# Side-chain substitutions in a minibinder against a HicB-like antitoxin

The surface covered by the binder combines helices, strands and loops, and mixes aromatic side chains with acidic ones. It belongs to a bacterial HicB-like antitoxin domain-containing protein, which the 73-residue minibinder meets with two helices. All structures and outcomes here come from computational prediction rather than laboratory measurement.

Target sequence: MKYKVFVDDNFHYMDESPRYKLGEFKTLEKAINACKKIVDEFLLENYKPGMTSSELTSQYVLYGEDPFIIGADERIPFFTRDYTSLKAEEICQSV

Starting binder: QKHYTREQQERIEVMYPRREKAFLKKVRAAYEEEVRRTGRDSEEQREEYFDRAMQIFDKTFWRRIERMFENEQ

Predicted structure:
Amino acid sequence: MKYKVFVDDNFHYMDESPRYKLGEFKTLEKAINACKKIVDEFLLENYKPGMTSSELTSQYVLYGEDPFIIGADERIPFFTRDYTSLKAEEICQSV
Amino acid sequence: QKHYTREQQERIEVMYPRREKAFLKKVRAAYEEEVRRTGRDSEEQREEYFDRAMQIFDKTFWRRIERMFENEQ
């Protein structure tokens, strides 16, 4: 069974959503890792020393992208917003 | 280093201003909330806030373009 990853963004309101297909994956683990990579890249590119994890998370929520998984008949147990908070804490603590 | 086709470049030229417009609406609302929270609102602080936001937009826009076009091939 294939898992498909699509990407919305968090700030489009008045246009057609430029949702795009990121790819297709054989396993849920690979699909989840593809979503995490999008989040990681945003957070790492926009982190500045001295930011709190709350500030970094807020930037993603306001200005980031929203990857999500489709491809099983069941619910997918991955939530981009929960991962974002955890990753932001990790980044801010690793300085 | 990246070469976009003419069709891809035309798509970029349409997408950038539309996404920038939507992004700036969000930045304006976020700035107003920041002013409420901190009590600080000067022309210099507003300019710095928007300049930082536009740097985020630019990086995110080009990263998205790379992902979109790589996966269309």
């Amino acid at each position: 069974m294939k898992y498909k990853v699509f990407v919305d963004d968090n700030f489009h309101y008045m246009d057609e959503s430029p949702r795009y297909k990121l790819g297709e994956f054989k396993t849920l683990e690979k699909a989840i890792n593809a979503c995490k990579k999008i989040v990681d890249e945003f957070l790492l590119e926009n982190y500045k020393p001295g930011m709190t994890s709350s500030e970094l998370t807020s930037q993603y929520v306001l200005y980031g992208e929203d990857p999500f998984i489709i491809g099983a008949d069941e619910r997918i147990p991955f939530f981009t917003r929960d991962y974002t908070s955890l990753k932001a804490e990790e980044i801010c603590q690793s300085v | 280093q990246k070469h976009y086709t003419r069709e891809q470049q035309e798509r970029i030229e349409v997408m950038y201003p539309r996404r920038e417009k939507a992004f700036l609406k969000k930045v304006r609302a976020a700035y107003e909330e920041e002013v409420r929270r901190t009590g600080r609102d000067s022309e210099e602080q507003r300019e710095e806030y928007f300049d930082r936001a536009m740097q985020i937009f630019d990086k995110t826009f080009w990263r998205r373009i790379e992902r979109m076009f790589e996966n269309e091939q």

Every substitution is in the binder, and each variant is made from the running best, initially the starting design.

## 1. R64->V

In simulations of the complex, the R64->V variant is predicted to bind less favorably than the running best. On the binder's second helix, R64 forms a salt bridge with target E65, hydrogen-bonds to the P18 backbone and rests against Y20. Valine only grazes E65, probably lacking the reach and charge for these interactions, and is not kept.

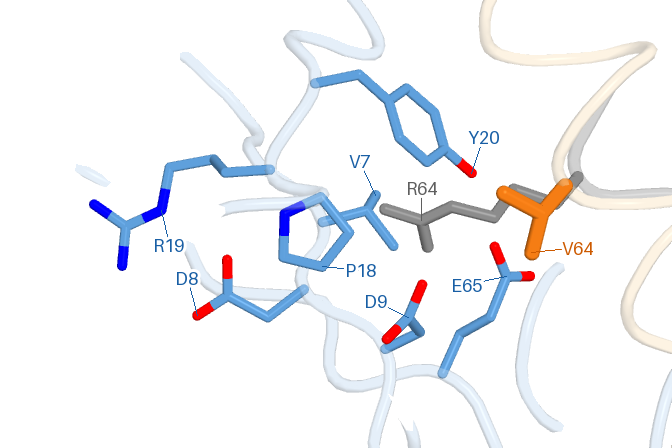
R64->V near target P18, Y20 and E65, with the old side chain gray, the new one orange and target residues blue. Each close-up shows one of several predicted models, with close polar atoms joined by dashes; the discussion ignores those that don't recur across predictions.

## 2. R64->D

Introduced into the running best, R64->D produces a large predicted loss in binding. No reliable pose emerges, so the starting design stands. Aspartate would forfeit the arginine's contacts and place a negative charge near target D9 and E65, which may explain why it fares worse than valine.

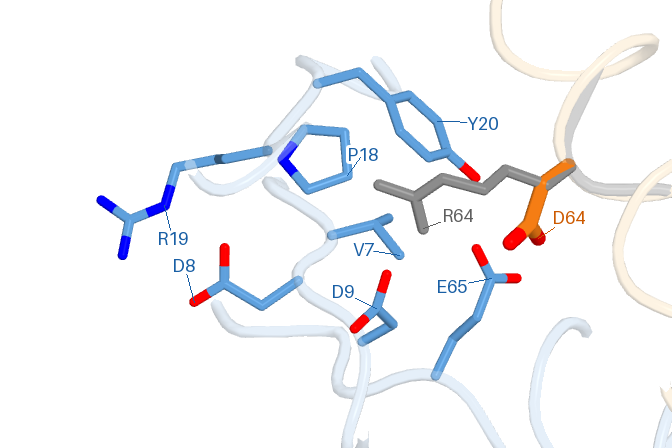
R64->D, superposed on the earlier design, with target D9, P18, Y20 and E65.

## 3. Y49->H

Y49->H is expected to strengthen binding. Either side chain at this second-helix position only brushes target Y63, so local contacts do not explain the gain. Elsewhere, binder R63 acquires a salt bridge with target E41, possibly an indirect effect. This variant becomes the running best.

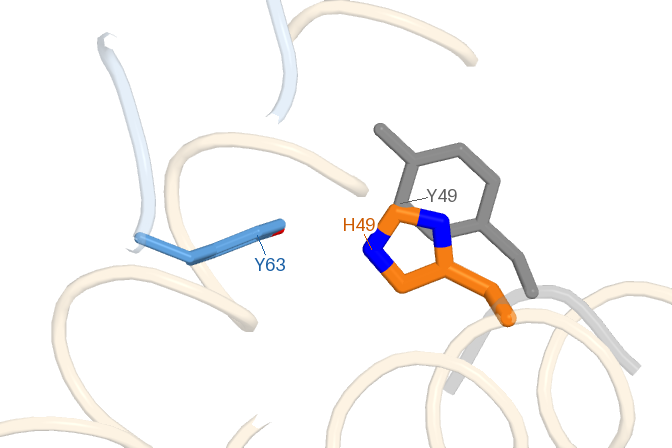
Y49->H beside target Y63.

## 4. V27->I, R64->M and R67->L

Applied together, V27->I, R64->M and R67->L are predicted to be highly detrimental to binding. The variant has no dependable pose and is dropped. Beforehand, first-helix V27 contacts target Y63, while the arginines bridge to target E65 and, for R67, E41. Removing both charges is a plausible cause, although no single substitution can be blamed.

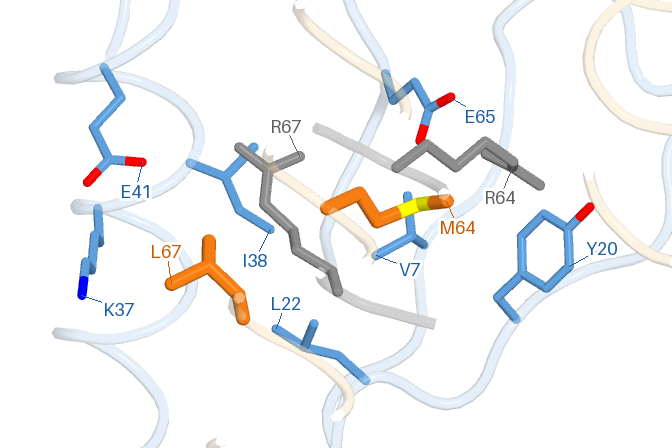
R64->M and R67->L with target Y20, L22, I38, E41 and E65.

## 5. F23->D and R67->F

The variant with F23->D and R67->F is computed to bind less favorably than the running best. First-helix F23 gives up its aromatic packing with target F11 and Y63, and position 67 loses its salt bridges. The binder adopts a different pose, with D23 pairing with target R81 and F67 lying against target F6, R19, F68 and I70. These contacts apparently fail to compensate, and neither substitution is retained.

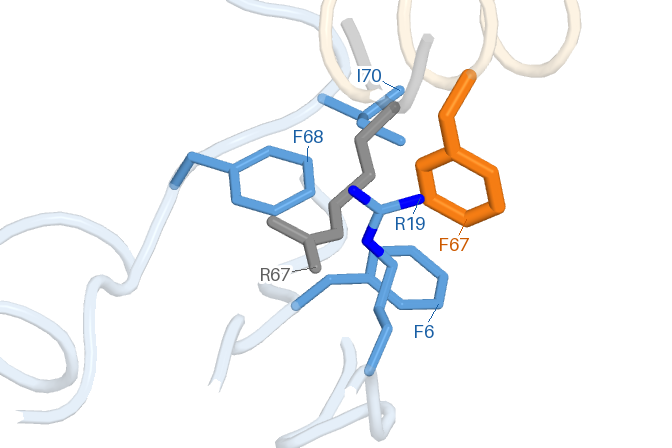
R67->F, with the earlier binder superposed on the variant, near target F6, R19, F68 and I70.

## 6. R18->K, R19->H and R63->L

Introduced together, R18->K, R19->H and R63->L produce a large predicted loss in binding. On the first helix, position 18 loses a marginal contact with target E16, and H19 touches target P18 in place of the arginine's salt bridge with D9. On the second, L63 makes no lasting contact where arginine bridges to target E41 and E45. Lost charge pairing probably outweighs a new bridge from binder R64 to target D9. The running best is unchanged.

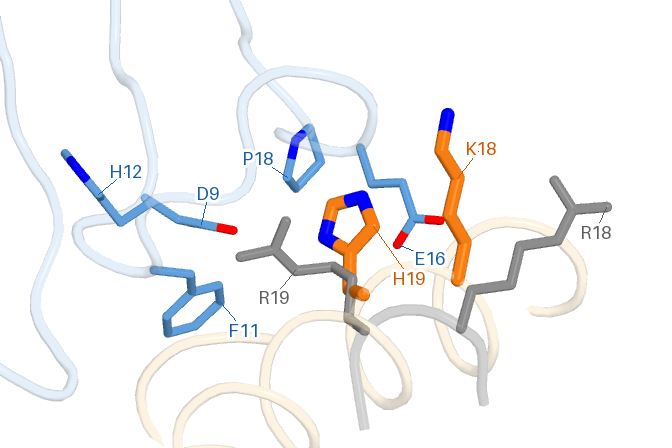
R19->H and R18->K with target D9, F11, E16 and P18.

## 7. K59->N

K59->N is expected to leave binding about the same. This second-helix lysine hydrogen-bonds to the backbone of target E45, whereas asparagine leans on E45 and hydrogen-bonds to N46. One polar contact seems to replace another of similar value, and the variant is not adopted.

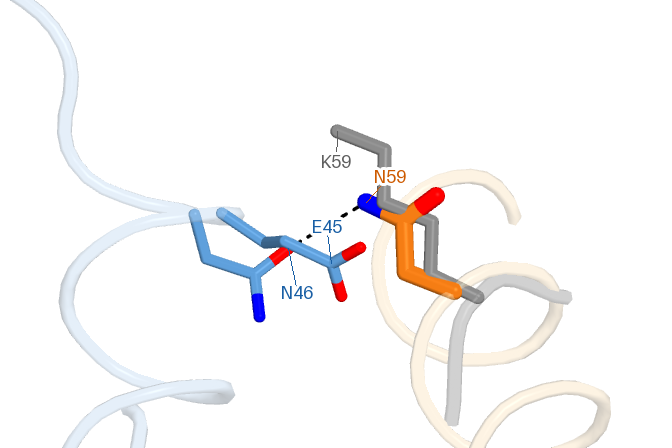
K59->N beside target E45 and N46.

## 8. V27->A, Q55->E and K59->N

Applied to this binder, V27->A, Q55->E and K59->N are predicted to be jointly beneficial. A27 preserves the contact with target Y63, and N59 again bonds to target N46. On the second helix, E55 turns a glancing contact with target K48 into a salt bridge, although binder R63 loses its bridge to E41. Since K59->N alone is predicted to be neutral, the gain probably involves the other substitutions. All three enter the running best.

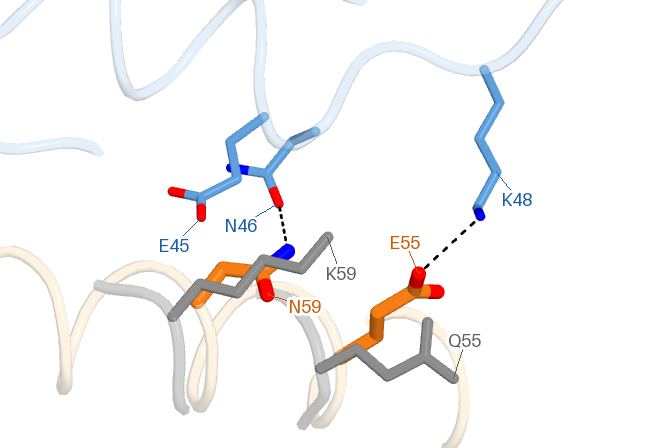
K59->N and Q55->E with target E45, N46 and K48.

## 9. A22->I, R52->H and A53->S

In simulations, the variant with A22->I, R52->H and A53->S is predicted to bind less favorably than the running best. First-helix I22 keeps target F11 but exchanges H12 for M14, while second-helix S53, like alanine, scarcely reaches target Y63. H52 retains the hydrogen bond to target Q59 but loses the one to the N46 backbone. That loss, with reduced packing by binder A27 and A30, may outweigh removing a positive charge beside target K48. The set is discarded.

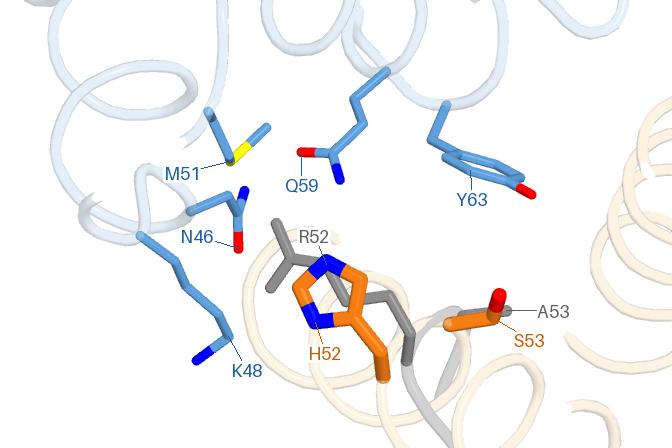
R52->H and A53->S with target N46, K48, Q59 and Y63.

## 10. K26->W and R67->Y

Introduced into the running best, K26->W and R67->Y produce a large predicted loss in binding. On the first helix, tryptophan keeps the lysine's contacts with target F11 and Y63, and adds H12 and a hydrogen bond to the L62 backbone. Y67 lies against target Y20, L22 and I38, but offers only a hydrogen bond to E41 in place of salt bridges to E41 and E65. Aromatic packing appears a poor exchange for charge, and neither substitution is kept.

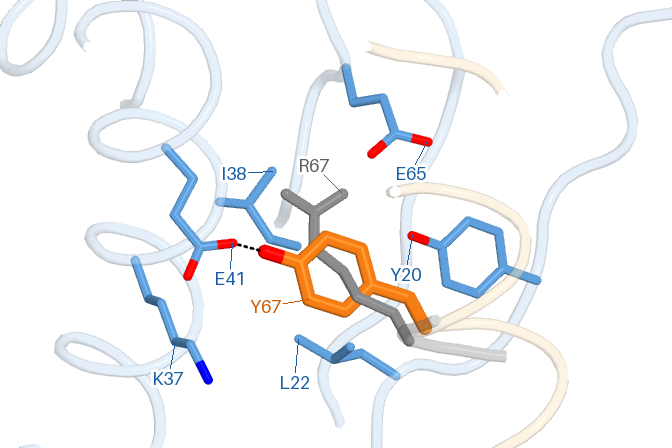
R67->Y with target Y20, L22, I38, E41 and E65.

## 11. N59->L

N59->L is expected to leave binding essentially unchanged. Leucine cannot make the hydrogen bond to target N46 and only skims that residue and E45. With lysine, asparagine and leucine performing similarly, binder position 59 seems to contribute little. N59 stays.

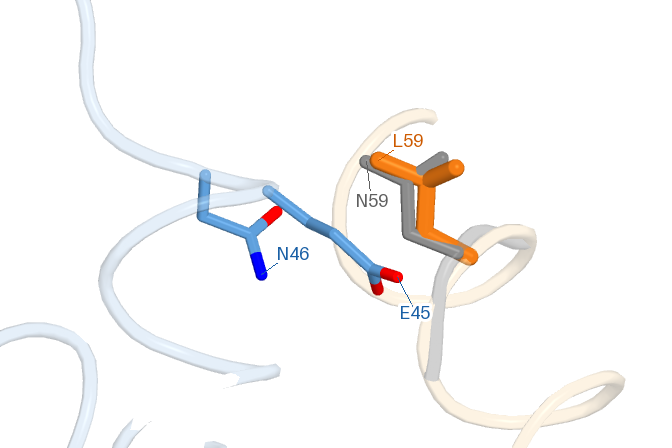
N59->L beside target E45 and N46.

## 12. I56->L and E66->K

Applied together, I56->L and E66->K are predicted to be strongly detrimental. Second-helix I56 sits among target F42, N46, Q59 and Y63, and leucine here keeps all but F42. Binder position 66 has no persistent target contact with either charge. These modest contact changes do not explain so large a loss, and the pair is set aside.

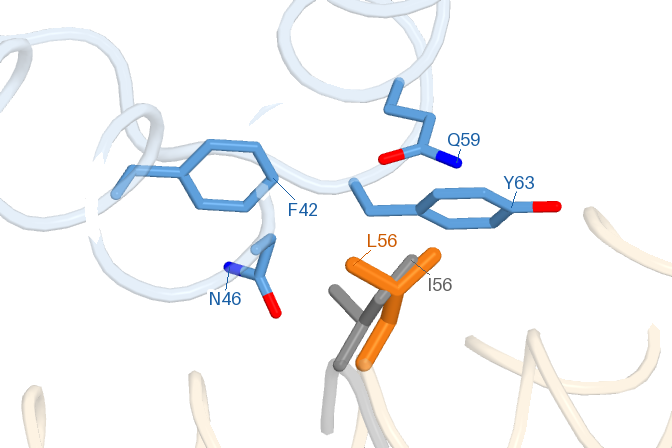
I56->L among target F42, N46, Q59 and Y63.

## 13. E43->P and N71->A

The variant with E43->P and N71->A is computed to bind more favorably than the running best. Both lie on the second helix, where position 43 stays clear of the target. N71 by now only grazes target L22, whereas alanine's methyl group settles against it. This nonpolar contact may help, though an indirect effect of the proline cannot be excluded. Both are carried forward.

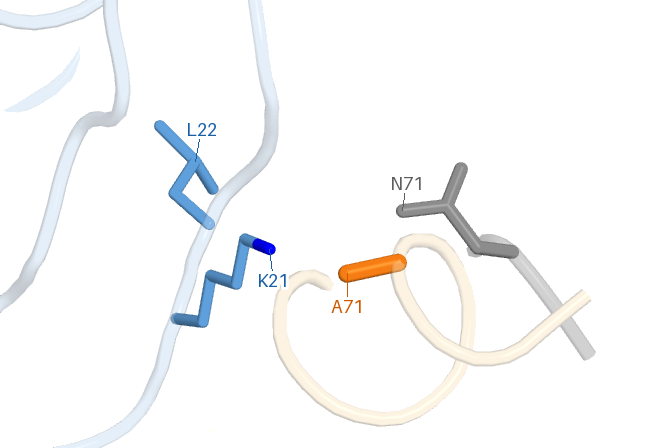
N71->A beside target K21 and L22.

## 14. F23->A, E55->Q and I56->L

Introduced together, F23->A, E55->Q and I56->L produce a predicted gain in binding. A23 keeps target F11 but releases Y63, and restoring Q55 removes the salt bridge with target K48. L56 now contacts target F42 as well as N46, Q59 and Y63, so leucine can be accommodated here. Binder R18, R19 and K26 gain contacts with target Y13, F11 and the L62 backbone, respectively, perhaps because the smaller residue 23 lets the first helix reseat. This variant becomes the running best.

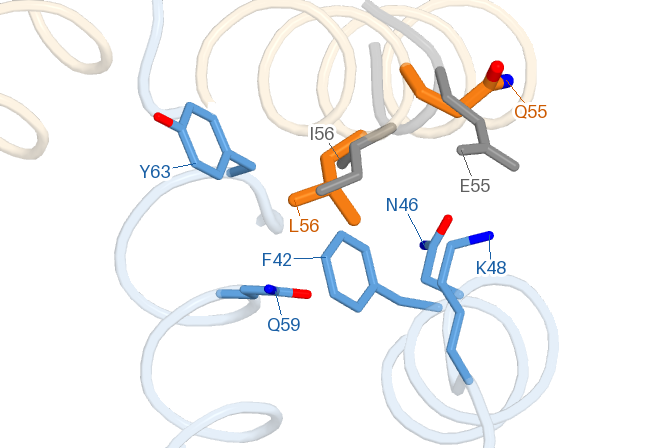
I56->L and E55->Q with target F42, N46, K48, Q59 and Y63.

## 15. R19->F and R64->Y

R19->F and R64->Y together are expected to weaken binding greatly. F19 lies against target D9, F11, H12 and P18, and Y64 spreads across target V7, D8, D9, P18, Y20 and E65. However, both arginines' salt bridges to D9 disappear, as do R64's bridge to E65 and its hydrogen bonds to the V7 and P18 backbones. Broad packing seems unable to replace these polar interactions, and the arginines remain.

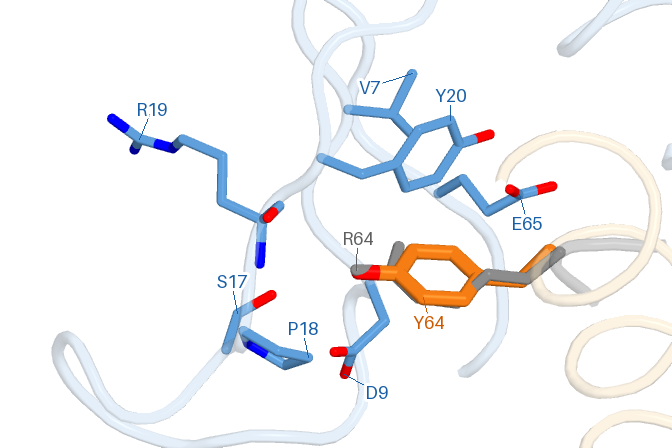
R64->Y with target V7, D9, P18, Y20 and E65.

## 16. M68->F

Applied to this binder, M68->F is predicted to be detrimental. Both side chains rest on target Y20 from the second helix, so the contacts give no clear reason. Flexible methionine may simply fit better than a rigid ring, and it is retained.

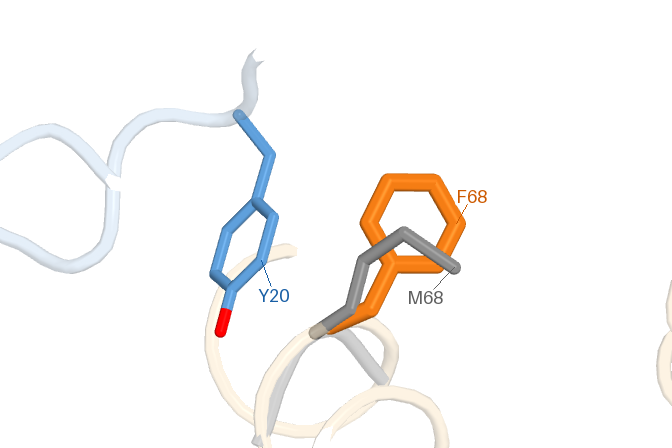
M68->F beside target Y20.

## The resulting design and the target's preferences

Variant 14 is the best overall, with a confidently modelled interface and far better predicted binding than the start. It carries F23->A, V27->A, E43->P, Y49->H, I56->L, K59->N and N71->A.

Final binder: QKHYTREQQERIEVMYPRREKAALKKARAAYEEEVRRTGRDSPEQREEHFDRAMQLFDNTFWRRIERMFEAEQ

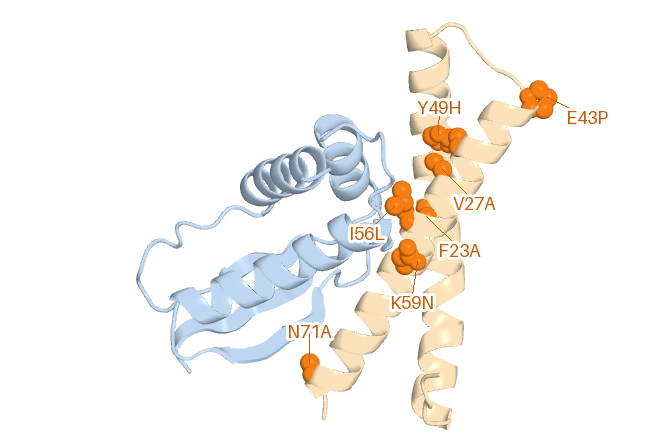
The final complex, with the target pale blue, the binder pale orange and side chains that differ from the start as orange spheres.

The predictions favor long, positively charged side chains facing the target's acidic residues. The clearest case is binder R64, which pairs with target D9 and E65 and bonds to nearby backbone. Binder R19, R63 and R67 also form salt bridges, with target D9, E45 and the E41/E65 pair, respectively. Every variant replacing one of these arginines fares worse, although only R64 is tested alone.

Around these charges, the models favor modest nonpolar side chains: binder L56 against target F42 and Y63, M68 against Y20, A71 against L22, and A22 and A23 against F11. Binder K26 and R52 add backbone hydrogen bonds, while position 59 is tolerant and a salt bridge from position 55 appears dispensable. The predictions argue against an acid at binder position 64, phenylalanine at 68, and trading the interface arginines for aliphatic or aromatic residues, even when the replacement touches more of the target.